An arginine on a helix, a short way along the chain from a loop of methionine, phenylalanine and leucine, marked this site on a PIN domain-containing protein from Betaproteobacteria. The binder was a helical miniprotein of 82 residues. All structures and binding outcomes here came from computation, not from experiment.

Target sequence: MTDAPTVPEAVIDTQSVLDWLYFHDPACAGWEAARQAGQWRGVASAAMRAELAHVLGRMFLPDSSAERNAQVLADFDARIIVVDAPEAGSVGAPRCRDRDDQKFIELAVARRVRWLVSRDKMVLKLRSRLRALAGVGVLGAQGWNIELHVGKCSYLAPPPQNLKSTF

Starting binder: QSLKELVQKALEIARKNKEIFKGIEDWSSDEIREKLKEFEKILRENMPEFVSGEEIEKILEELYEIFKYYRGARFLIFLLSN

Each mutant carried changes to the binder and was compared with the reference, the best design up to that point.

## Positions 26 and 65

The binder with aspartate 26 to glycine and glutamate 65 to lysine was predicted to bind about as avidly as the reference, and was set aside. Binder Glu65 had formed a salt bridge with target Arg58, whereas lysine put a like charge there. New contacts elsewhere, including binder Tyr70 against target Met59, may have compensated.

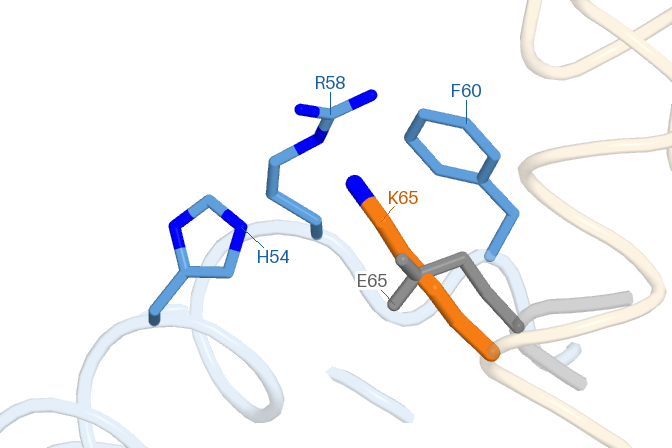
Glutamate 65 to lysine near target His54, Arg58 and Phe60, with the old side chain gray, the new one orange and target residues blue. Here and below, any dashes link polar atoms that lie close in one sampled model; only those that persist from model to model count as bonds in the text.

## Positions 31 and 65

Changing glutamate 31 to aspartate and glutamate 65 to leucine raised predicted affinity, and this mutant became the reference. Binder Asp31 lost the salt bridge to target Lys121, while Leu65 lay against target Arg58 without pairing with its charge. An arginine's hydrocarbon stem can serve as a nonpolar surface, which may have suited leucine, though neither change was tested alone.

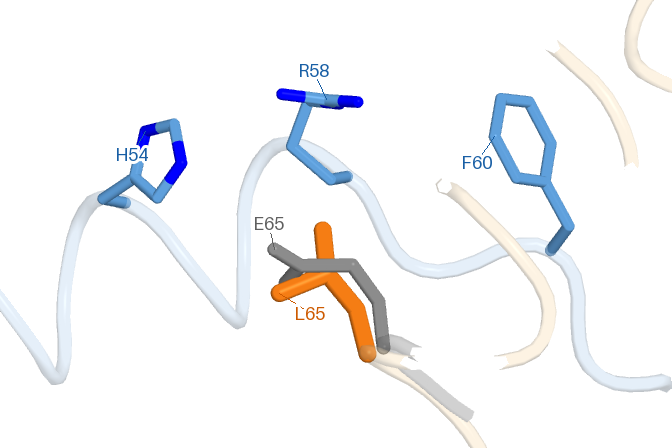
Glutamate 65 to leucine beside target His54, Arg58 and Phe60.

## Positions 26, 29 and 69

For aspartate 26 to glutamate, serine 29 to aspartate and tyrosine 69 to phenylalanine, the computed outcome was a loss. Binder Glu26 gained a salt bridge to target Lys121, but Asp29 replaced a hydrogen bond to target Asp98 with a negative charge among aspartates. Binder Phe69 kept tyrosine's packing but lacked the hydroxyl that bonded to target Glu51. Either cost could explain the result.

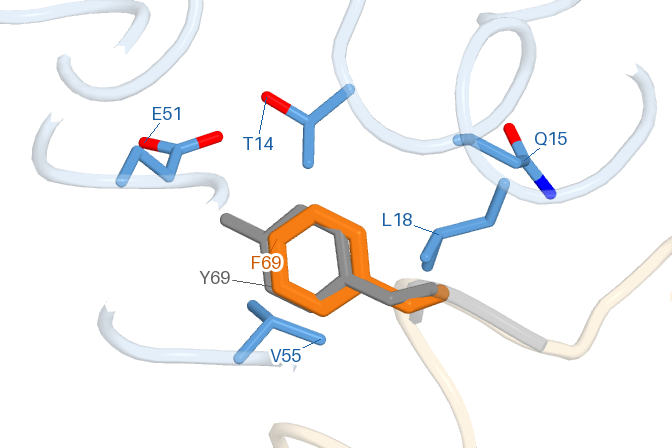
Tyrosine 69 to phenylalanine among target Thr14, Gln15, Leu18, Glu51 and Val55.

## Positions 4, 26 and 73

The mutant with lysine 4 to arginine, aspartate 26 to glutamate and alanine 73 to valine was modelled as binding on par with the reference, which stayed. The binder shifted, and its residue 4 left target Phe60 for the backbone and side chain of Met59. Binder Glu26 rested against target Lys121, and Val73 found no lasting partner.

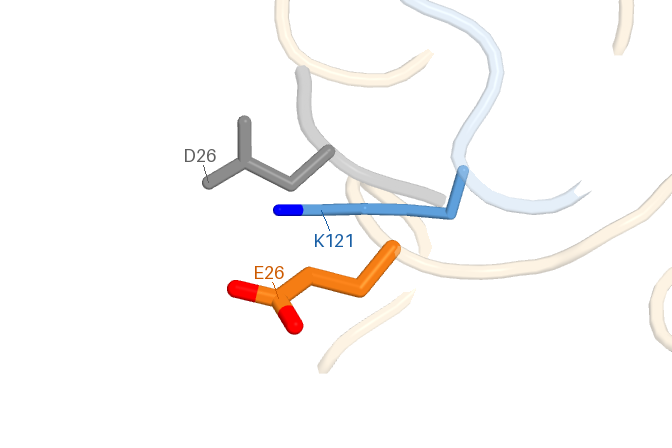
Aspartate 26 to glutamate beside target Lys121.

## Positions 30 and 70

With aspartate 30 to lysine and tyrosine 70 to leucine, the binder was expected to bind about as avidly as the reference, so neither was kept. Binder residue 30 lost its salt bridge to target Arg97. In a shifted pose, Leu70 still reached target Phe23, Met59 and Leu61, suggesting that this patch did not require an aromatic ring.

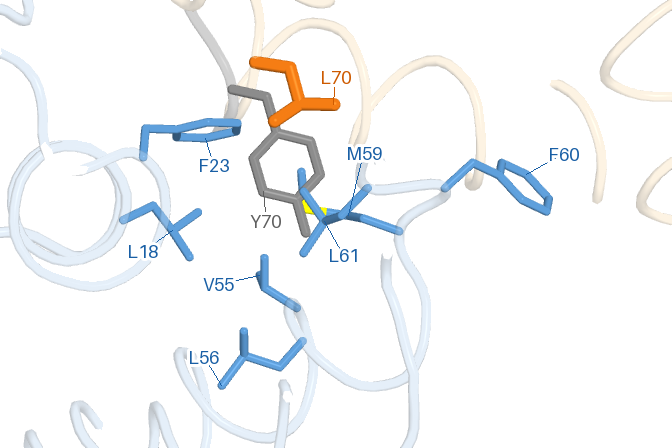
Tyrosine 70 to leucine near target Leu18, Phe23, Met59 and Leu61.

## Positions 69 and 70

Changing tyrosine 69 to leucine and tyrosine 70 to asparagine lowered predicted affinity. The binder could not be placed reliably, so its new contacts were unknown. The tyrosines had covered much of the target's nonpolar surface, and replacing both this way may have left too little to seat the helix.

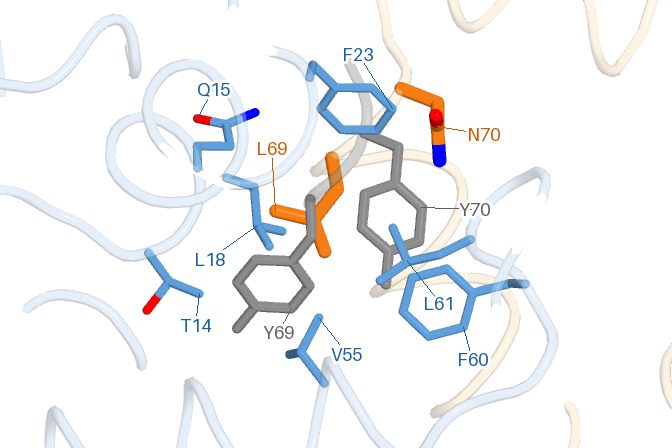
Tyrosine 69 to leucine and tyrosine 70 to asparagine, with target Thr14, Leu18, Phe23 and Val55.

## Positions 25 and 74

The computed outcome for glutamate 25 to glutamine and arginine 74 to glutamate was a wash, leaving the reference in place. Binder residue 25 lost a backbone hydrogen bond to target Arg119. Residue 74 had no stable partner before or after, which probably explained why reversing its charge was tolerated.

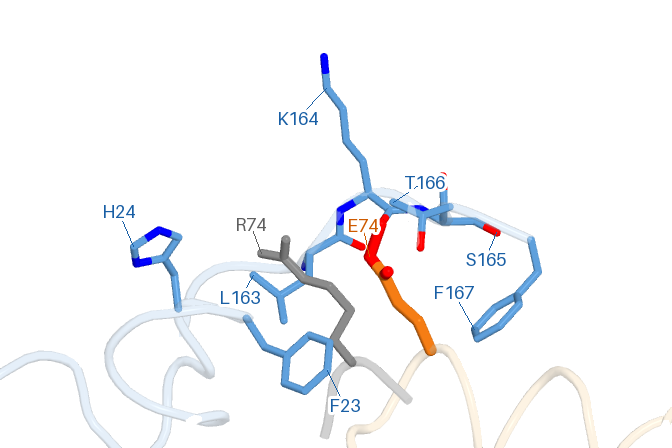
Arginine 74 to glutamate, with target Phe23, His24 and Leu163 to Phe167.

## Positions 69, 70 and 74

Combining tyrosine 69 to histidine, tyrosine 70 to isoleucine and arginine 74 to asparagine gave predicted binding on par with the reference, which was retained. Binder His69 touched only target Thr14 and Val55, and Ile70 kept target Phe23 and Met59. The pose moved, however: binder Asn74 hydrogen-bonded to target Asp19, and Gln8 and Leu11 met target Phe60, perhaps offsetting the losses.

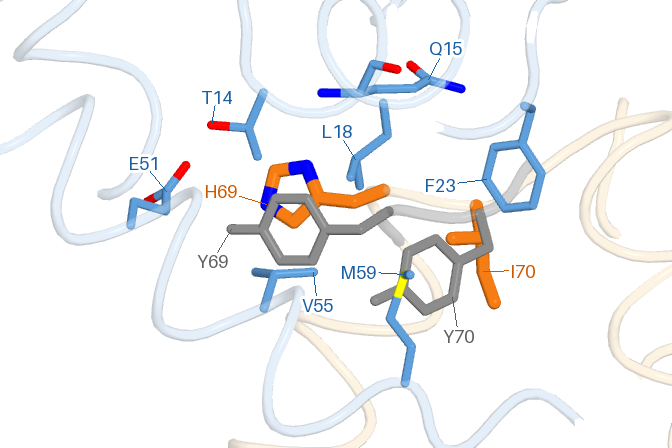
Tyrosine 69 to histidine and tyrosine 70 to isoleucine, with target Thr14, Phe23, Val55 and Met59.

## Positions 3, 62 and 66

The binder with leucine 3 to glutamate, glutamate 62 to serine and isoleucine 66 to threonine was predicted to bind more avidly, and became the reference. As the pose shifted, binder Glu3 left target Phe60 and took over the Arg58 salt bridge from residue 62. Binder Ser62 hydrogen-bonded to that arginine, including its backbone, and Thr66 bonded to the backbone of target Phe60. Short hydroxyl side chains plausibly suited this exposed main chain, although credit belonged to the set.

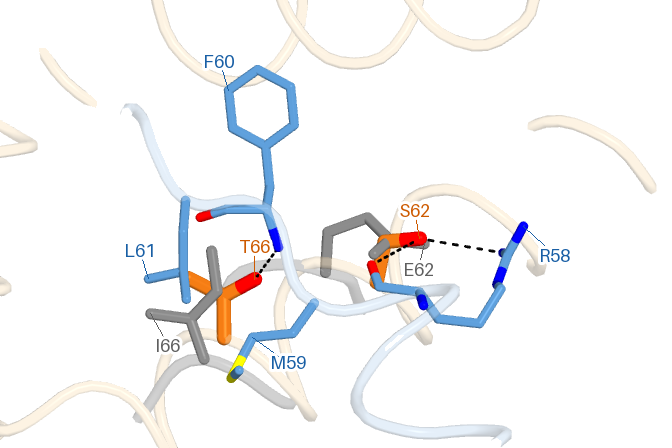
Glutamate 62 to serine and isoleucine 66 to threonine along target Arg58, Met59, Phe60 and Leu61.

## Positions 58 and 65

Changing lysine 58 to serine and leucine 65 to aspartate reduced modelled affinity. Binder residue 58 kept its backbone hydrogen bond to target Arg58. Binder Asp65 added a salt bridge to that arginine and displaced Glu61 as the hydrogen-bonding partner of target His54. Stripping water from a carboxylate may have cost more than these bonds returned.

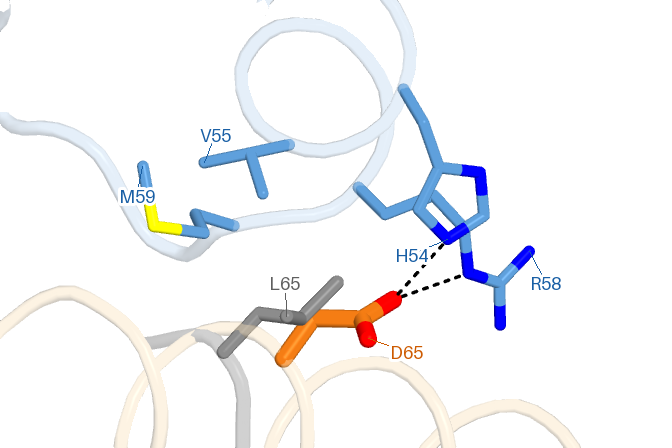
Leucine 65 to aspartate near target His54, Val55, Arg58 and Met59.

## Positions 3 and 66

For glutamate 3 to glutamine and threonine 66 to aspartate, the predicted outcome was a loss. Neutral Gln3 gave up the salt bridge to target Arg58, and binder Lys58 and Ser62 also lost hydrogen bonds to it. Binder Asp66 still bonded to the target Phe60 backbone but pressed a charge against Met59 and Phe60, probably a poor match.

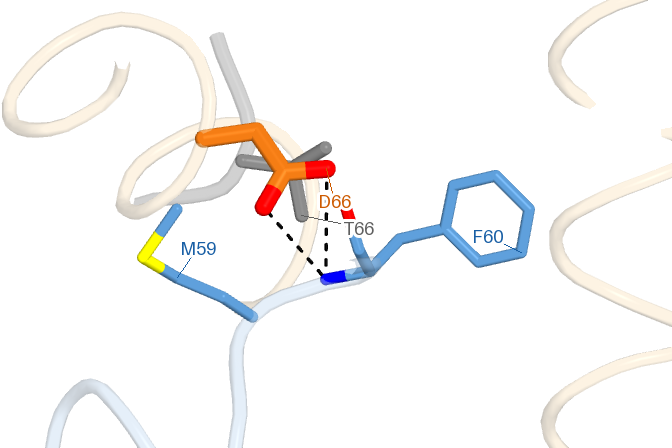
Threonine 66 to aspartate beside target Met59 and Phe60.

## Position 73

The alanine 73 to arginine mutant had stronger computed binding than the reference and replaced it. Alanine, in a binder loop, had made no lasting contact. Arginine reached across to form salt bridges with target Asp19 and Asp25 and lay against Phe23. This lone change suggested that the acidic pair outweighed repulsion from nearby target Arg119.

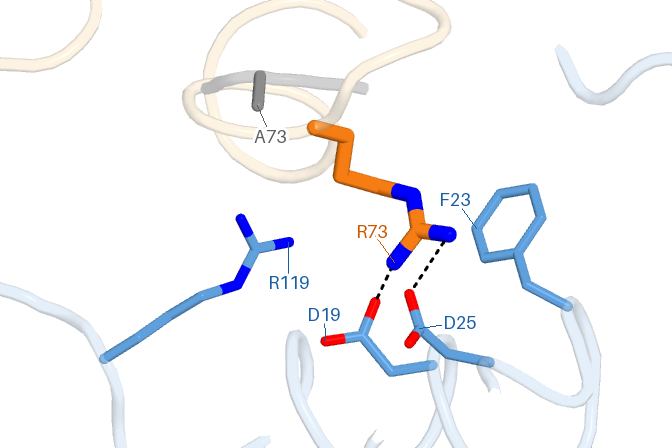
Alanine 73 to arginine near target Asp19, Phe23, Asp25 and Arg119, with the old binder laid onto the new pose.

## Positions 3 and 33

With glutamate 3 to tryptophan and arginine 33 to leucine, the binder was expected to bind less avidly than the reference. Binder Trp3 only grazed target Arg58, and Leu33 no longer reached target Asp100. Each change removed a salt bridge without offering useful packing, a likely cause of the decline.

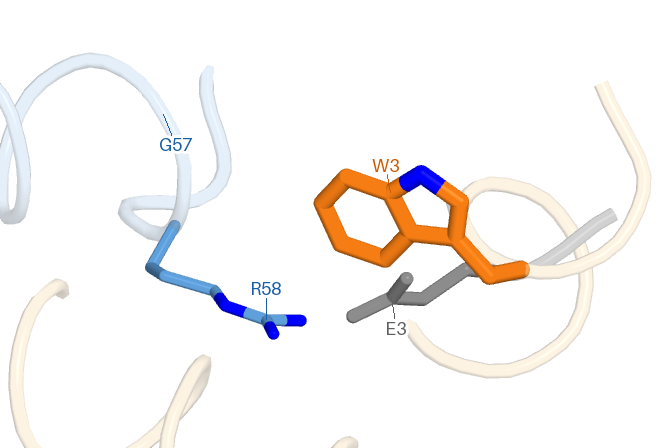
Glutamate 3 to tryptophan near target Gly57 and Arg58.

## Positions 70 and 74

Changing tyrosine 70 to alanine and arginine 74 to proline raised predicted affinity, giving a new reference. Binder Ala70 merely brushed target Phe23, where tyrosine had rested along with Met59, while Phe75 gained contact with target Leu61. Residue 74 had no stable partner in either form. Contacts alone hardly explained the gain; alanine may have relieved crowding, or proline stiffened the start of the fourth helix.

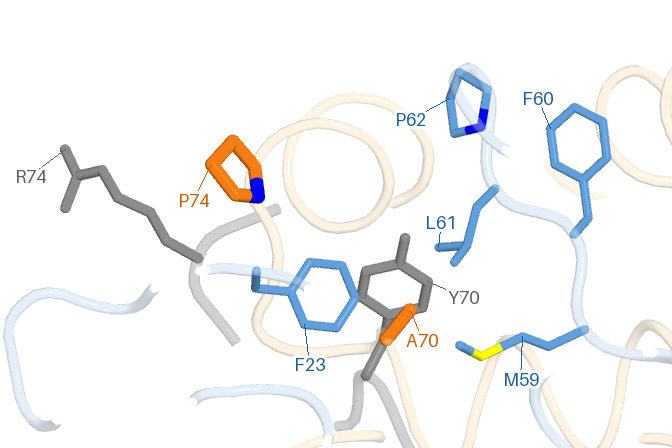
Tyrosine 70 to alanine and arginine 74 to proline, with target Phe23 and Met59 to Pro62.

## Positions 65 and 73

The modelled outcome for leucine 65 to tyrosine and arginine 73 to lysine was a wash, and the reference stayed. Binder Tyr65 kept leucine's contacts with target Val55, Arg58 and Met59, and took over Glu61's hydrogen bond to target His54. Binder Lys73 reproduced arginine's salt bridges, suggesting that a long, positive side chain was what mattered.

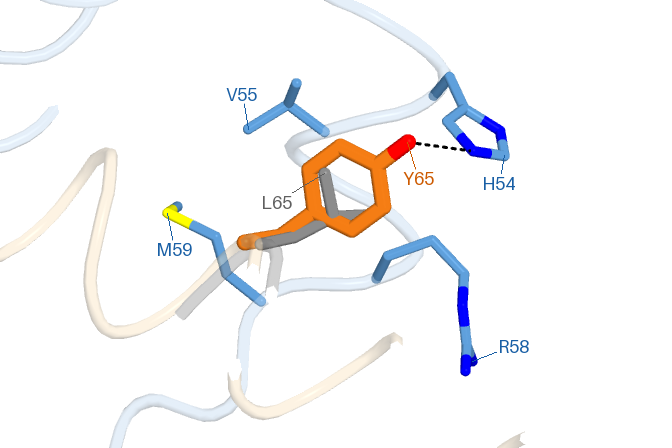
Leucine 65 to tyrosine near target His54, Val55, Arg58 and Met59.

## Position 71

The arginine 71 to proline mutant had weaker predicted binding than the reference. Binder Arg71 had lacked a stable partner, and proline actually added contact with target Phe23, so the contacts did not explain the loss. Proline's restricted backbone may have strained the loop carrying binder Arg73.

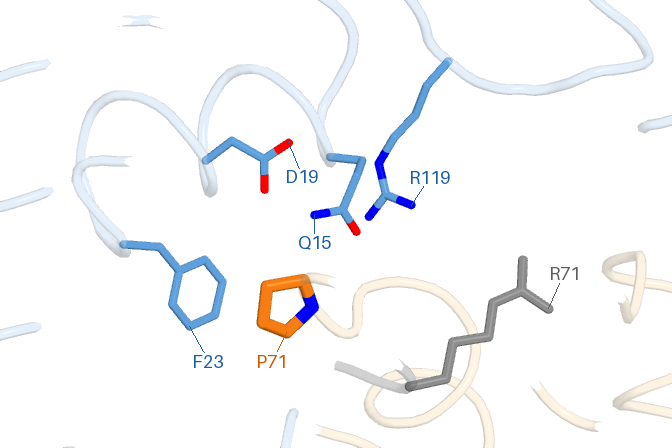
Arginine 71 to proline near target Gln15, Asp19, Phe23 and Arg119, with the old binder laid onto the new pose.

## Positions 8, 28 and 70

The binder with glutamine 8 to leucine, serine 28 to histidine and alanine 70 to isoleucine was predicted to bind less avidly than the reference. Binder Leu8 stayed against target Phe60, His28 gained a hydrogen bond to target Arg97, and Ile70 reached target Phe23 and Met59. Binder Phe75, however, lost target Leu61. Bulk at position 70 may have displaced it, though that change was not isolated.

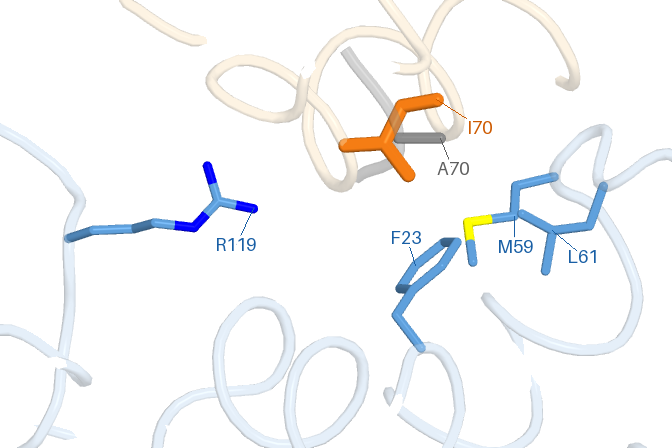
Alanine 70 to isoleucine near target Phe23, Met59, Leu61 and Arg119.

## What the predictions favored

The best design was the reference established by tyrosine 70 to alanine and arginine 74 to proline. It also carried Glu3, Asp31, Ser62, Leu65, Thr66 and Arg73. Its interface was modelled confidently, and its predicted binding was far stronger than that of the start.

Final binder: QSEKELVQKALEIARKNKEIFKGIEDWSSDDIREKLKEFEKILRENMPEFVSGEEIEKILESLYLTFKYARGRPFLIFLLSN

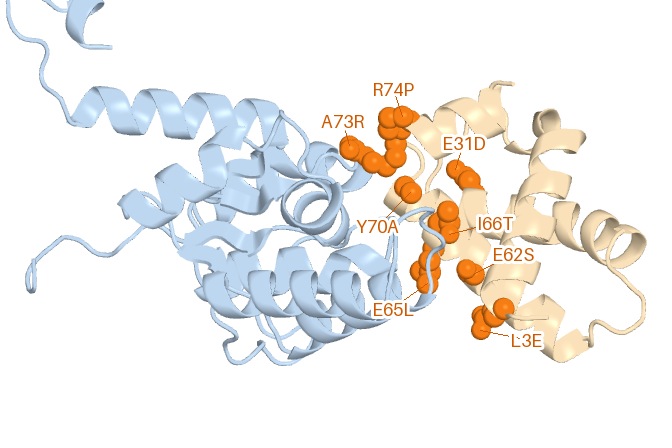
The whole final complex, with the target pale blue, the binder pale orange and side chains that differ from the start as orange spheres.

Around target Arg58, the predictions favored an acid at binder position 3, small hydroxyl side chains at 62 and 66 for the target backbone, and leucine or tyrosine at 65. Binder Tyr69 lay among target Thr14, Gln15, Leu18 and Val55 and bonded to Glu51, and no mutant replacing it did better. The binder's first helix covered target Phe60, while Phe75 met target Leu61 and Pro62, with alanine favored at 70 alongside proline at 74.

The target's acidic patches were best served by positive side chains: arginine or lysine at binder position 73 for Asp19 and Asp25, and Arg33 and Lys68 for the Asp98 and Asp100 region. The predictions argued against proline at 71 and, less certainly because other changes came along, against aspartate at 29, 65 or 66, losing the charge at 3 or 33, and pairing leucine at 69 with asparagine at 70.